Target, a helix-turn-helix domain-containing protein from Nocardiopsaceae (possibly one domain of it): MTCAPLTRQELEKLPPVLDPPTAGRLLGIGRTTTYSLLAAGAFPAPAFRAGKRWRIPTAGVCHLLGIAYPPPPARETSESHEEEADDTHQ
Starting binder, a nanobody: QVQLQESGGGSVQAGGSLRLSCVASGSIGFIIAMDWYRQAPGKQRELVAGIRGGGLILYGDFVKGRFTISRDNAKNTVYLQMDSLKPEDTAVYYCAALALDKNGGVGEYWGHGTQVTVSS

The two are predicted to dock like this:
Amino acid sequence: MTCAPLTRQELEKLPPVLDPPTAGRLLGIGRTTTYSLLAAGAFPAPAFRAGKRWRIPTAGVCHLLGIAYPPPPARETSESHEEEADDTHQ
Amino acid sequence: QVQLQESGGGSVQAGGSLRLSCVASGSIGFIIAMDWYRQAPGKQRELVAGIRGGGLILYGDFVKGRFTISRDNAKNTVYLQMDSLKPEDTAVYYCAALALDKNGGVGEYWGHGTQVTVSS
Repeated sequence: MTCAPLTRQELEKLPPVLDPPTAGRLLGIGRTTTYSLLAAGAFPAPAFRAGKRWRIPTAGVCHLLGIAYPPPPARETSESHEEEADDTHQ
Repeated sequence: QVQLQESGGGSVQAGGSLRLSCVASGSIGFIIAMDWYRQAPGKQRELVAGIRGGGLILYGDFVKGRFTISRDNAKNTVYLQMDSLKPEDTAVYYCAALALDKNGGVGEYWGHGTQVTVSS
């Protein structure tokens, strides 16, 4: 166990740019492994450095995982589905 | 390389239940997504359920609480418990995975599919 599972509420509040520990949590990989993959250019979603900090676009990670981003309004999801991109497909 | 093997398909009457299993083997590293898709004749493949490495679970709209996805990380296995089955659930069910292998490679993998037939 490398990190706590994300809750639905946390998913709905994701900022547009992630730090490595948060991106790792979405993938289920630990902080050390996440930084190693970034340093090796092997991280599975778009990532780039801005100075000394890694910046990982949330949309890229969500696209990789088939998760709608920005998320649909919470009211709609409470009525019909807990669904990925094809459910919000418009 | 990662290989996926589905099992548990078969024929049941409407209202019945089935449990599908998908076992991942090979040089896996980390599984970052595992999904069940289904495809009925003449229709496009559609997501049934998925589980992400971080624990997030996704379901297709048609599931409406009838199916439950779960995993056993020790066995690299994902399960789909299908209850209250309807004839419209008849399809080939495919397991799919997105995995980071031990050498840093990222791949998308698909099983061969297992037939589920629900009769009225």

Helix-turn-helix domains are best known for binding DNA. Every structure and outcome below is computed, not measured: a model scores predicted interfaces, and the changes in binding are its estimates. Residues are numbered sequentially along each chain shown, so the nanobody numbers follow no antibody scheme.

In the starting model, the nanobody rests on a largely greasy patch of the target. From CDR1, the binder's Phe30 meets target Ile29 and Thr33, while its Ile32 meets target Leu27, Pro44 and Leu64. From CDR2, binder Arg52 lies against target Leu65 and hydrogen-bonds to that residue's backbone, binder Gly54 pairs backbone to backbone with target Leu26, and binder Leu56 sits on target Leu11 and Ile67. From CDR3, binder Leu98 contacts target Leu64, Leu100 contacts target Leu37, and Val106 contacts target Pro44. Each variant below is compared with the reference, meaning the best design so far. Small shifts in contacts accompany many changes, because the whole binder can resettle.

**Variant 1: Y59F**

The mutation removes a hydroxyl from a CDR2 residue at the rim of the interface, where the binder's Tyr59 makes only a glancing contact with target Glu82. Per the model, Y59F probably boosts affinity for the target. Phe59 has no steady target contact, and the binder settles into a slightly different pose. The contacts do not explain the gain. Y59F is carried into the reference.

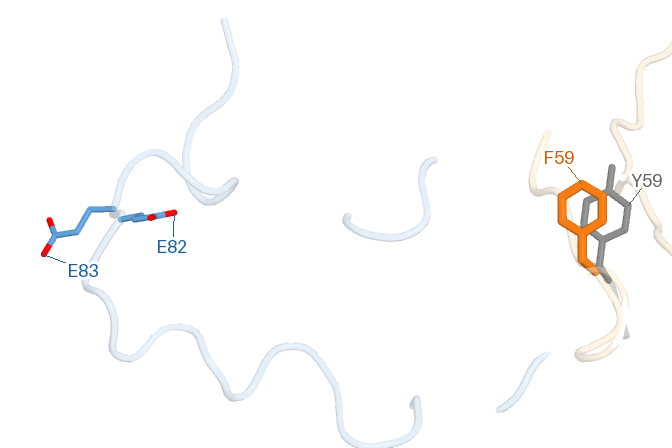
Close-up of Y59F near target Glu82 and Glu83, with the old side chain in gray, the new one in orange and the target's residues in blue. Dashes in these pictures mark polar contacts in a single prediction; the text counts only contacts that most of the models share.

**Variant 2: L58I + L98V + N103D**

Three mutations arrive together. In the reference, the binder's Leu58 (CDR2) grazes target Gly66 and Ile67, its Leu98 (CDR3) lightly touches target Leu64, and its Asn103 (CDR3) lightly touches target Leu37 and Ala42. Affinity of the binder for the target following L58I + L98V + N103D, with the reference as baseline, is predicted to decrease, and by a large margin. The model offers no trustworthy arrangement for this variant, so its new contacts cannot be read. One possibility is that the negative charge of Asp103 suits a greasy surface poorly, but the three mutations are not separated here. The reference is unchanged.

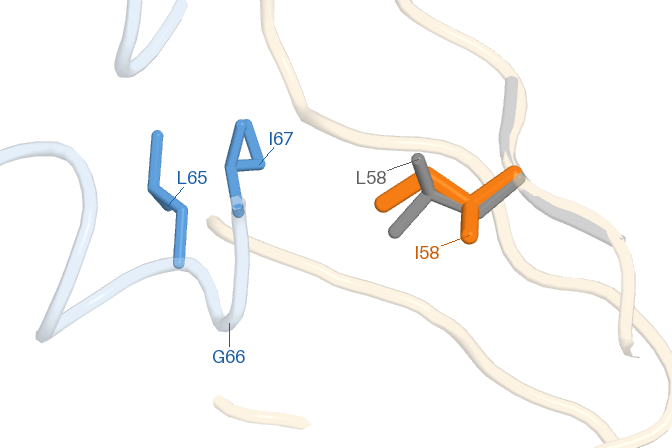
Close-up of L58I, with the variant laid onto the earlier design's pose, beside target Leu65, Gly66 and Ile67.

**Variant 3: I32L**

This mutation swaps one aliphatic side chain for another of the same size but a different shape. The binder's Ile32, in CDR1, sits against target Leu27 and Leu64. With I32L, the predicted association of this binder with the target seems to improve. Leu32 keeps its contact with target Leu27 and exchanges Leu64 for Pro44. The pose shifts, and the binder's Leu100 gains a contact with target Leu37. The likely reason is that leucine's differently branched side chain fits this hydrophobic surface better. I32L joins Y59F in the reference.

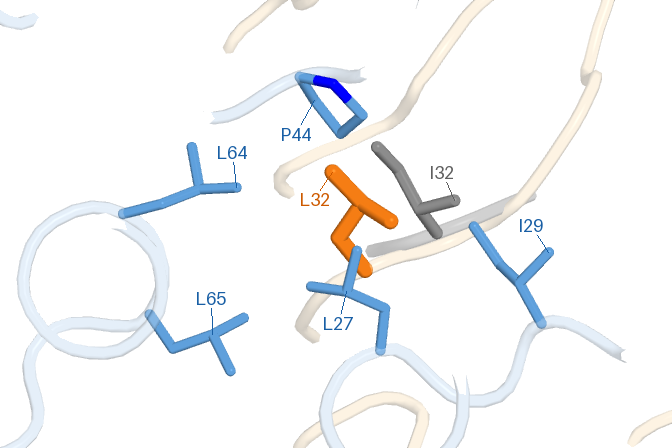
Close-up of I32L among target Leu27, Ile29, Pro44, Leu64 and Leu65.

**Variant 4: R52L + G54M + L98K**

Two CDR2 positions and one in CDR3 change at once. The binder's Arg52 lies on target Leu65 and its side chain hydrogen-bonds to that residue's backbone. Gly54 forms backbone hydrogen bonds with target Leu6 and Leu26, and Leu98 sits on target Leu64. Due to R52L + G54M + L98K, the modelled interaction is severely undermined. No reliable pose emerges, so the fate of each contact is unknown. Leucine cannot replace arginine's side-chain hydrogen bond, and lysine brings a charge to a greasy contact; either could contribute, though the blame cannot be divided. The reference stands.

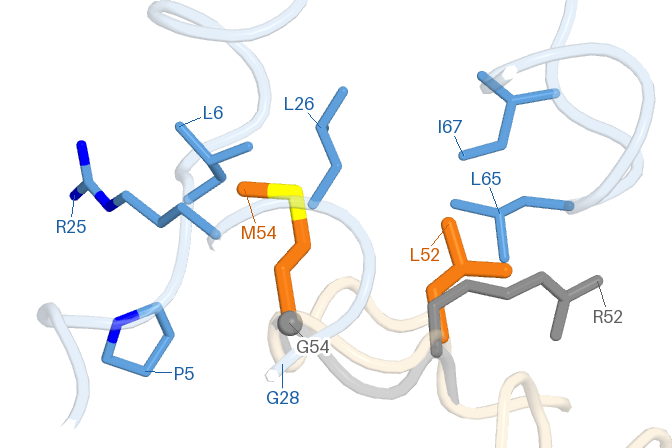
Close-up of R52L and G54M, with the variant laid onto the earlier design's pose, near target Leu6, Leu26, Leu65 and Ile67.

**Variant 5: E108T**

Glu108 lies late in the binder's CDR3 and has no steady contact with the target. The mutation replaces its negative charge with a small polar side chain. Per the model, E108T probably does not alter affinity for the target. Thr108 also makes no steady contact, although the binder's Gly54 loses its backbone hydrogen bond with target Leu6. The simplest inference is that a side chain without a partner has little to lose. The reference remains as it was.

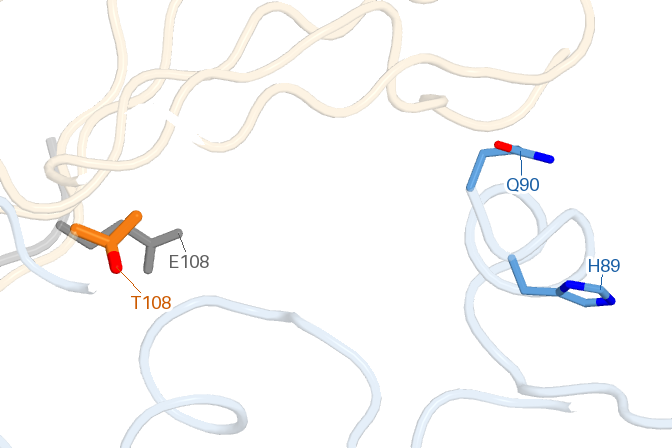
Close-up of E108T in the neighborhood of target His89 and Gln90.

**Variant 6: G104Y + V106L + E108D**

All three mutations fall in CDR3. The binder's Gly104 just reaches target Ala42, its Val106 rests on target Pro44, and its Glu108 has no steady partner. Affinity of the binder for the target following G104Y + V106L + E108D, relative to the reference, is predicted to increase. Tyr104 now lies on target Leu37 and Ala42, Leu106 keeps the contact with target Pro44, and Asp108 remains without a partner; the pose shifts too. A plausible reason is the extra surface that tyrosine offers where glycine had no side chain, but the trio was tested only as a set. All three mutations enter the reference.

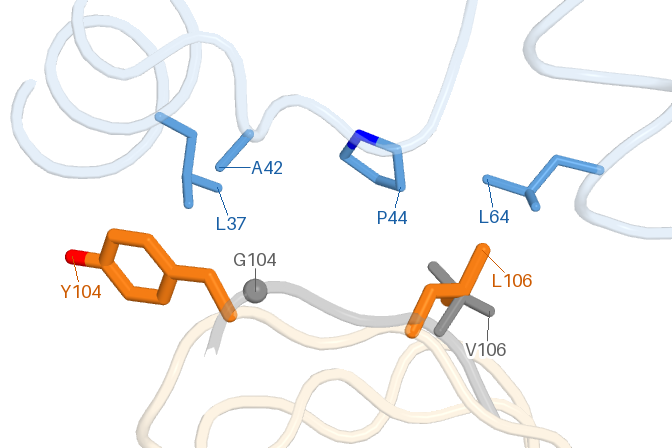
Close-up of G104Y and V106L facing target Leu37, Ala42, Pro44 and Leu64.

**Variant 7: F30N**

The binder's Phe30, in CDR1, covers target Ile29 and Thr33. The mutation replaces its aromatic ring with a smaller, polar side chain. With F30N, the predicted association of this binder with the target seems to hold. Asn30 still meets target Ile29 but no longer Thr33. As the pose adjusts, the binder's Tyr104 gains target Ala40 while its Leu100 loses target Pro44. These exchanges may roughly cancel, which would suggest that an aromatic ring is not essential here. The reference keeps Phe30.

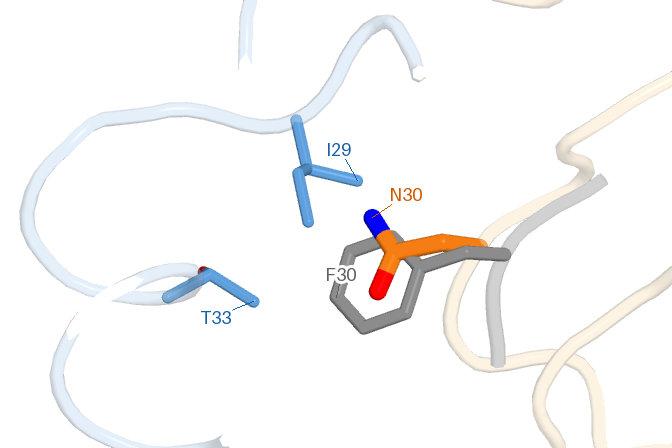
Close-up of F30N beside target Ile29 and Thr33.

**Variant 8: L106Y**

Leu106, in the binder's CDR3, sits against target Pro44. The mutation puts a larger aromatic side chain with a hydroxyl in its place. Due to L106Y, the modelled interaction is heavily undermined. Tyr106 still meets target Pro44 and even adds a side-chain hydrogen bond to the backbone of target Ala42. Around it, however, the binder's Leu100 loses target Pro44, and its Tyr104 loses both Leu37 and Ala42. The likely reason is bulk: the larger side chain appears to cost its neighbors more than its own new bond returns. The reference keeps Leu106.

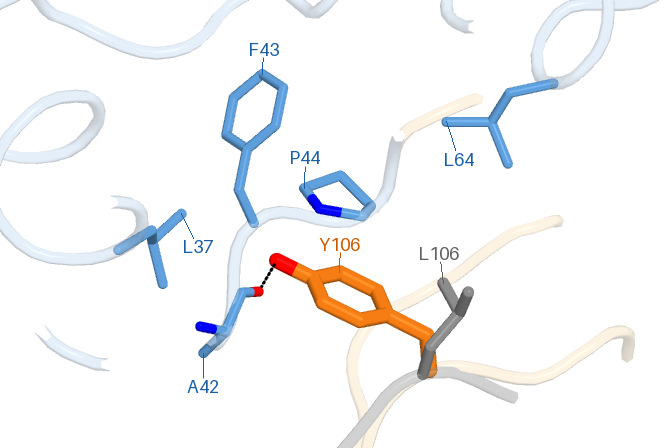
Close-up of L106Y near target Leu37, Ala42, Phe43, Pro44 and Leu64.

**Variant 9: A33R + L56F + L106V**

One mutation falls in each CDR. The binder's Ala33 has no steady target contact, its Leu56 sits on target Ile67, and its Leu106 sits on target Pro44. Per the model, A33R + L56F + L106V probably lowers affinity for the target. Yet Arg33 now reaches target Leu65, Phe56 spreads over target Arg8, Leu11 and Ile67, and Val106 holds on to Pro44. The listed contacts grow, so they do not explain the loss, and no single mutation can be blamed. More contact is not automatically better binding. The reference is unchanged.

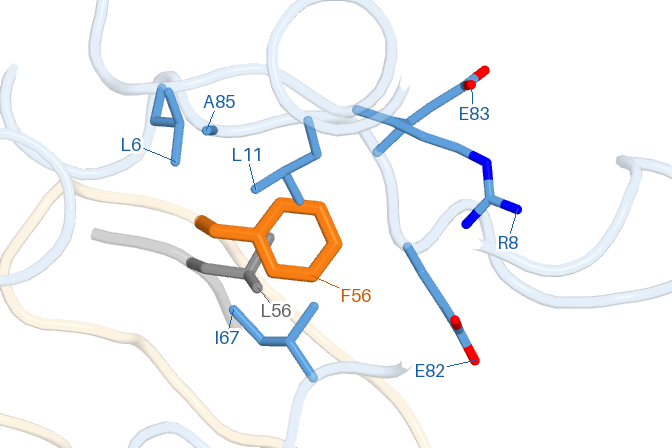
Close-up of L56F among target Arg8, Leu11, Ile67 and other nearby residues.

**Variant 10: L32Q**

Position 32 returns, now with a polar side chain of similar length. In the reference, the binder's Leu32 rests on target Pro44. Affinity of the binder for the target following L32Q, with the reference as baseline, is predicted to decrease sharply. The model finds no dependable pose, so Gln32 cannot be assigned contacts. The probable reason is that glutamine's polar amide is costly to bury against a hydrophobic surface. Leu32 stays.

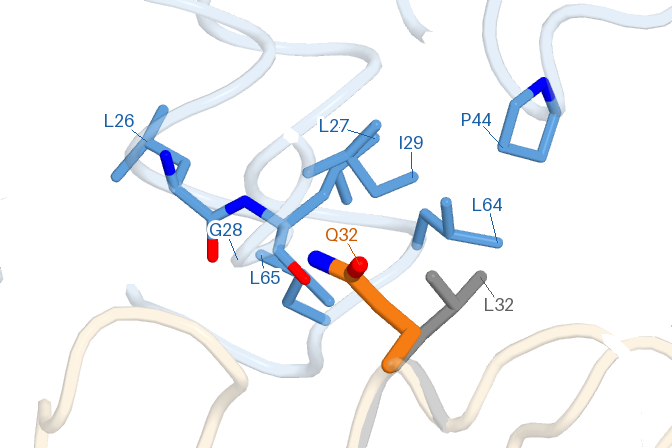
Close-up of L32Q, with the variant laid onto the earlier design's pose, near target Leu27, Ile29, Pro44 and Leu64.

**Variant 11: L58I**

Here L58I appears alone. The binder's Leu58, in CDR2, only brushes target Gly66. With L58I, the predicted association of this binder with the target seems to hold. Ile58 has no steady contact with the target, and the similar size and greasiness of the two side chains probably explain the small effect. This also makes L58I an unlikely sole cause of the large loss in variant 2, although the reference has changed since then. Leu58 is retained.

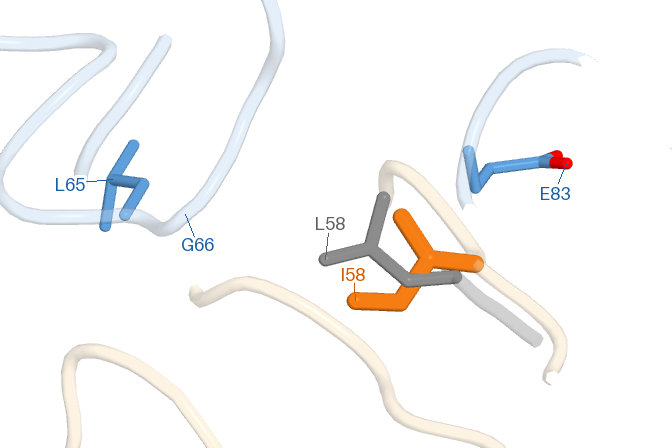
Close-up of L58I beside target Leu65, Gly66 and Glu83.

**Variant 12: K102R**

Lys102, in the binder's CDR3, has no steady target contact, and the mutation preserves its positive charge. Due to K102R, the modelled interaction is essentially undisturbed. Arg102 also finds no steady partner, though the pose shifts a little. An unchanged charge at a position without contacts plausibly has little effect. The reference keeps Lys102.

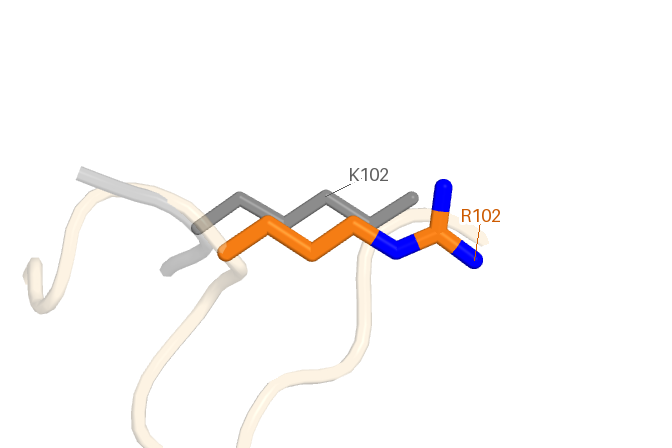
Close-up of K102R, where no target residue is close enough to be drawn.

**Variant 13: G54F**

The binder's Gly54, in CDR2, has no side chain and pairs through its backbone with target Leu26. The mutation adds a large aromatic ring. Per the model, G54F probably lowers affinity for the target. Phe54 lies on target Leu26 and Ile67, but the backbone hydrogen bond is gone and the pose has moved. The likely reason is that the bulky ring prevents the close backbone approach that glycine allows. Gly54 stays.

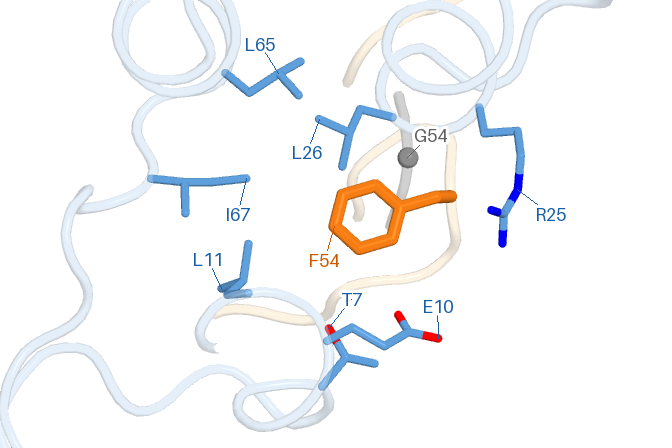
Close-up of G54F near target Leu11, Leu26, Leu65, Ile67 and other nearby residues.

**Variant 14: L58K**

At position 58, where the binder's Leu58 grazes target Gly66, the mutation introduces a long, positively charged side chain. Affinity of the binder for the target following L58K, compared with the reference, is predicted to decrease by a large margin. Lys58 has no steady target contact, and the pose shifts. So slight a lost contact does not account for so large a drop; the cost of placing a charge in a greasy setting is a possible reason. Leu58 stays.

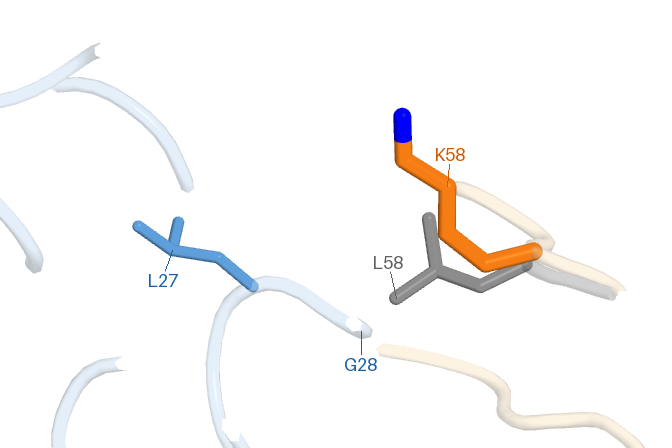
Close-up of L58K, with the old binder laid onto the new pose, near target Leu27 and Gly28.

**Variant 15: I31A + L58I + L106T**

The binder's Ile31 (CDR1) skims target Leu27, its Leu58 (CDR2) skims target Gly66, and its Leu106 (CDR3) sits firmly on target Pro44. With I31A + L58I + L106T, the predicted association of this binder with the target seems to deteriorate badly. Ala31 keeps its slight touch, Ile58 has no steady contact, and Thr106 only grazes target Pro44, while the binder's Leu100 loses that proline altogether. The weakened hold on Pro44 is a plausible reason, since threonine is smaller and more polar than leucine, but I31A cannot be excluded. The reference is unchanged.

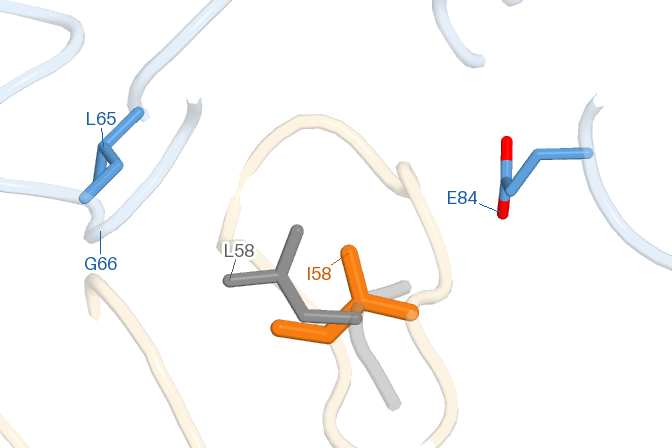
Close-up of L58I beside target Leu65, Gly66 and Glu84.

**Variant 16: L32H**

The binder's Leu32, resting on target Pro44, is replaced by a polar ring. Due to L32H, the modelled interaction is severely undermined. No trustworthy pose is available to show where His32 goes. As with glutamine, the likely reason is polarity at a position that faces hydrophobic residues. Leu32 stays.

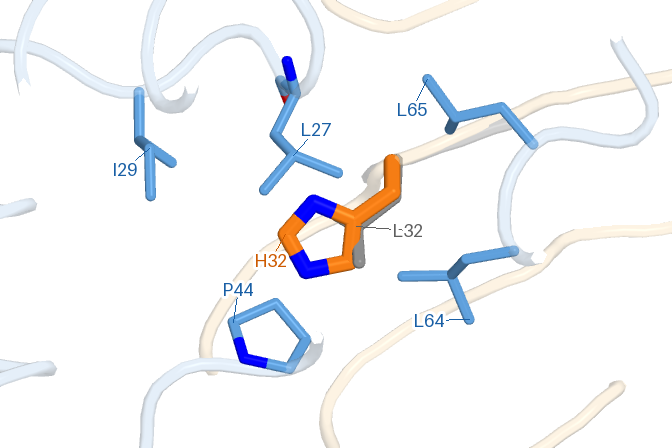
Close-up of L32H among target Leu27, Ile29, Pro44, Leu64 and Leu65.

**Variant 17: I31M**

The binder's Ile31 makes slight contact with target Leu27, and the mutation substitutes a longer, more flexible hydrophobic side chain. Per the model, I31M probably does not alter affinity for the target. Met31 keeps the same slight contact despite a shift in pose. Similar greasiness at a lightly used position is the likely reason. The reference keeps Ile31.

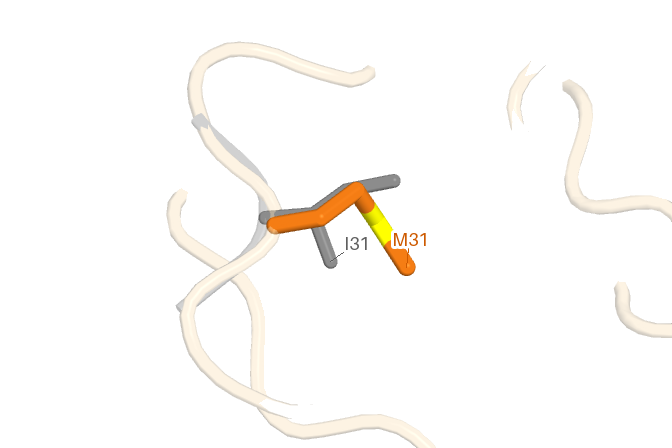
Close-up of I31M, where no target residue is close enough to be drawn.

**Variant 18: L98W**

Leu98, in the binder's CDR3, sits on target Leu64. The mutation replaces it with the largest aromatic side chain. Affinity of the binder for the target following L98W, with the reference as baseline, is predicted to decrease greatly. Trp98 contacts target Thr88 and His89 instead of Leu64, and the pose shifts. Tryptophan is probably too large for the place leucine occupied. Leu98 stays.

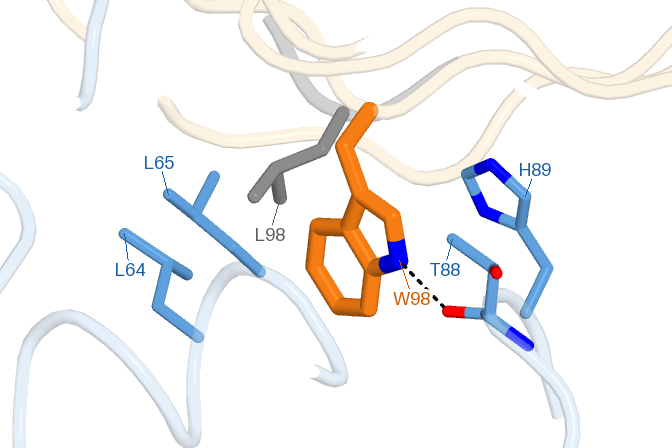
Close-up of L98W near target Leu64, Leu65, Thr88 and His89.

**The best design and what the target wants**

The best design is the reference established by variant 6, which carries Y59F, I32L, G104Y, V106L and E108D. Its predicted affinity is far better than that of the starting binder.

Final binder: QVQLQESGGGSVQAGGSLRLSCVASGSIGFILAMDWYRQAPGKQRELVAGIRGGGLILFGDFVKGRFTISRDNAKNTVYLQMDSLKPEDTAVYYCAALALDKNYGLGDYWGHGTQVTVSS

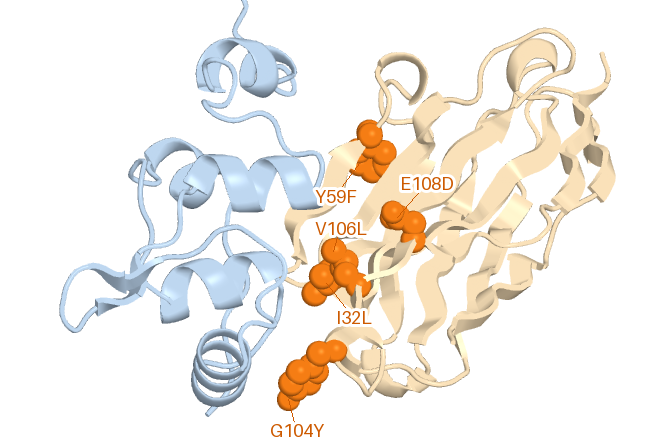
The whole final complex, with the target in pale blue, the binder in pale orange and the side chains that differ from the start shown as orange spheres.

The predictions favor a binder that offers this target well-fitted aliphatic side chains and few unpaired polar groups. At binder position 32, leucine is preferred to isoleucine, and glutamine and histidine are both strongly disfavored. At position 106, leucine facing target Pro44 serves well; tyrosine is too disruptive, while valine and threonine appear only in weaker combinations, so their own effects remain uncertain. At position 98, leucine on target Leu64 is favored over tryptophan; valine and lysine were tried only in sets that fared badly.

Position 54 favors glycine, whose backbone pairs with target Leu26, and a bulky replacement is best avoided. Arg52 combines a contact with target Leu65 and a hydrogen bond to its backbone, which makes it worth keeping, though its loss was never tested alone. Tyr104, covering target Leu37 and Ala42, looks useful, but its gain came with two other changes. Leu56 and Leu100 also contribute greasy contacts; Leu100 was never varied, and Leu56 only within a set.

Elsewhere there is more freedom. Position 58 accepts leucine or isoleucine but not lysine, position 30 tolerates asparagine in place of phenylalanine, and position 31 tolerates methionine. Position 59 favors phenylalanine over tyrosine for reasons the contacts do not reveal. Positions 102 and 108, which lack steady contacts, tolerate the single changes tried. The broader lesson is to protect the fitted greasy core and the backbone pairing first, and to judge added bulk by what it does to neighboring contacts as well as by its own.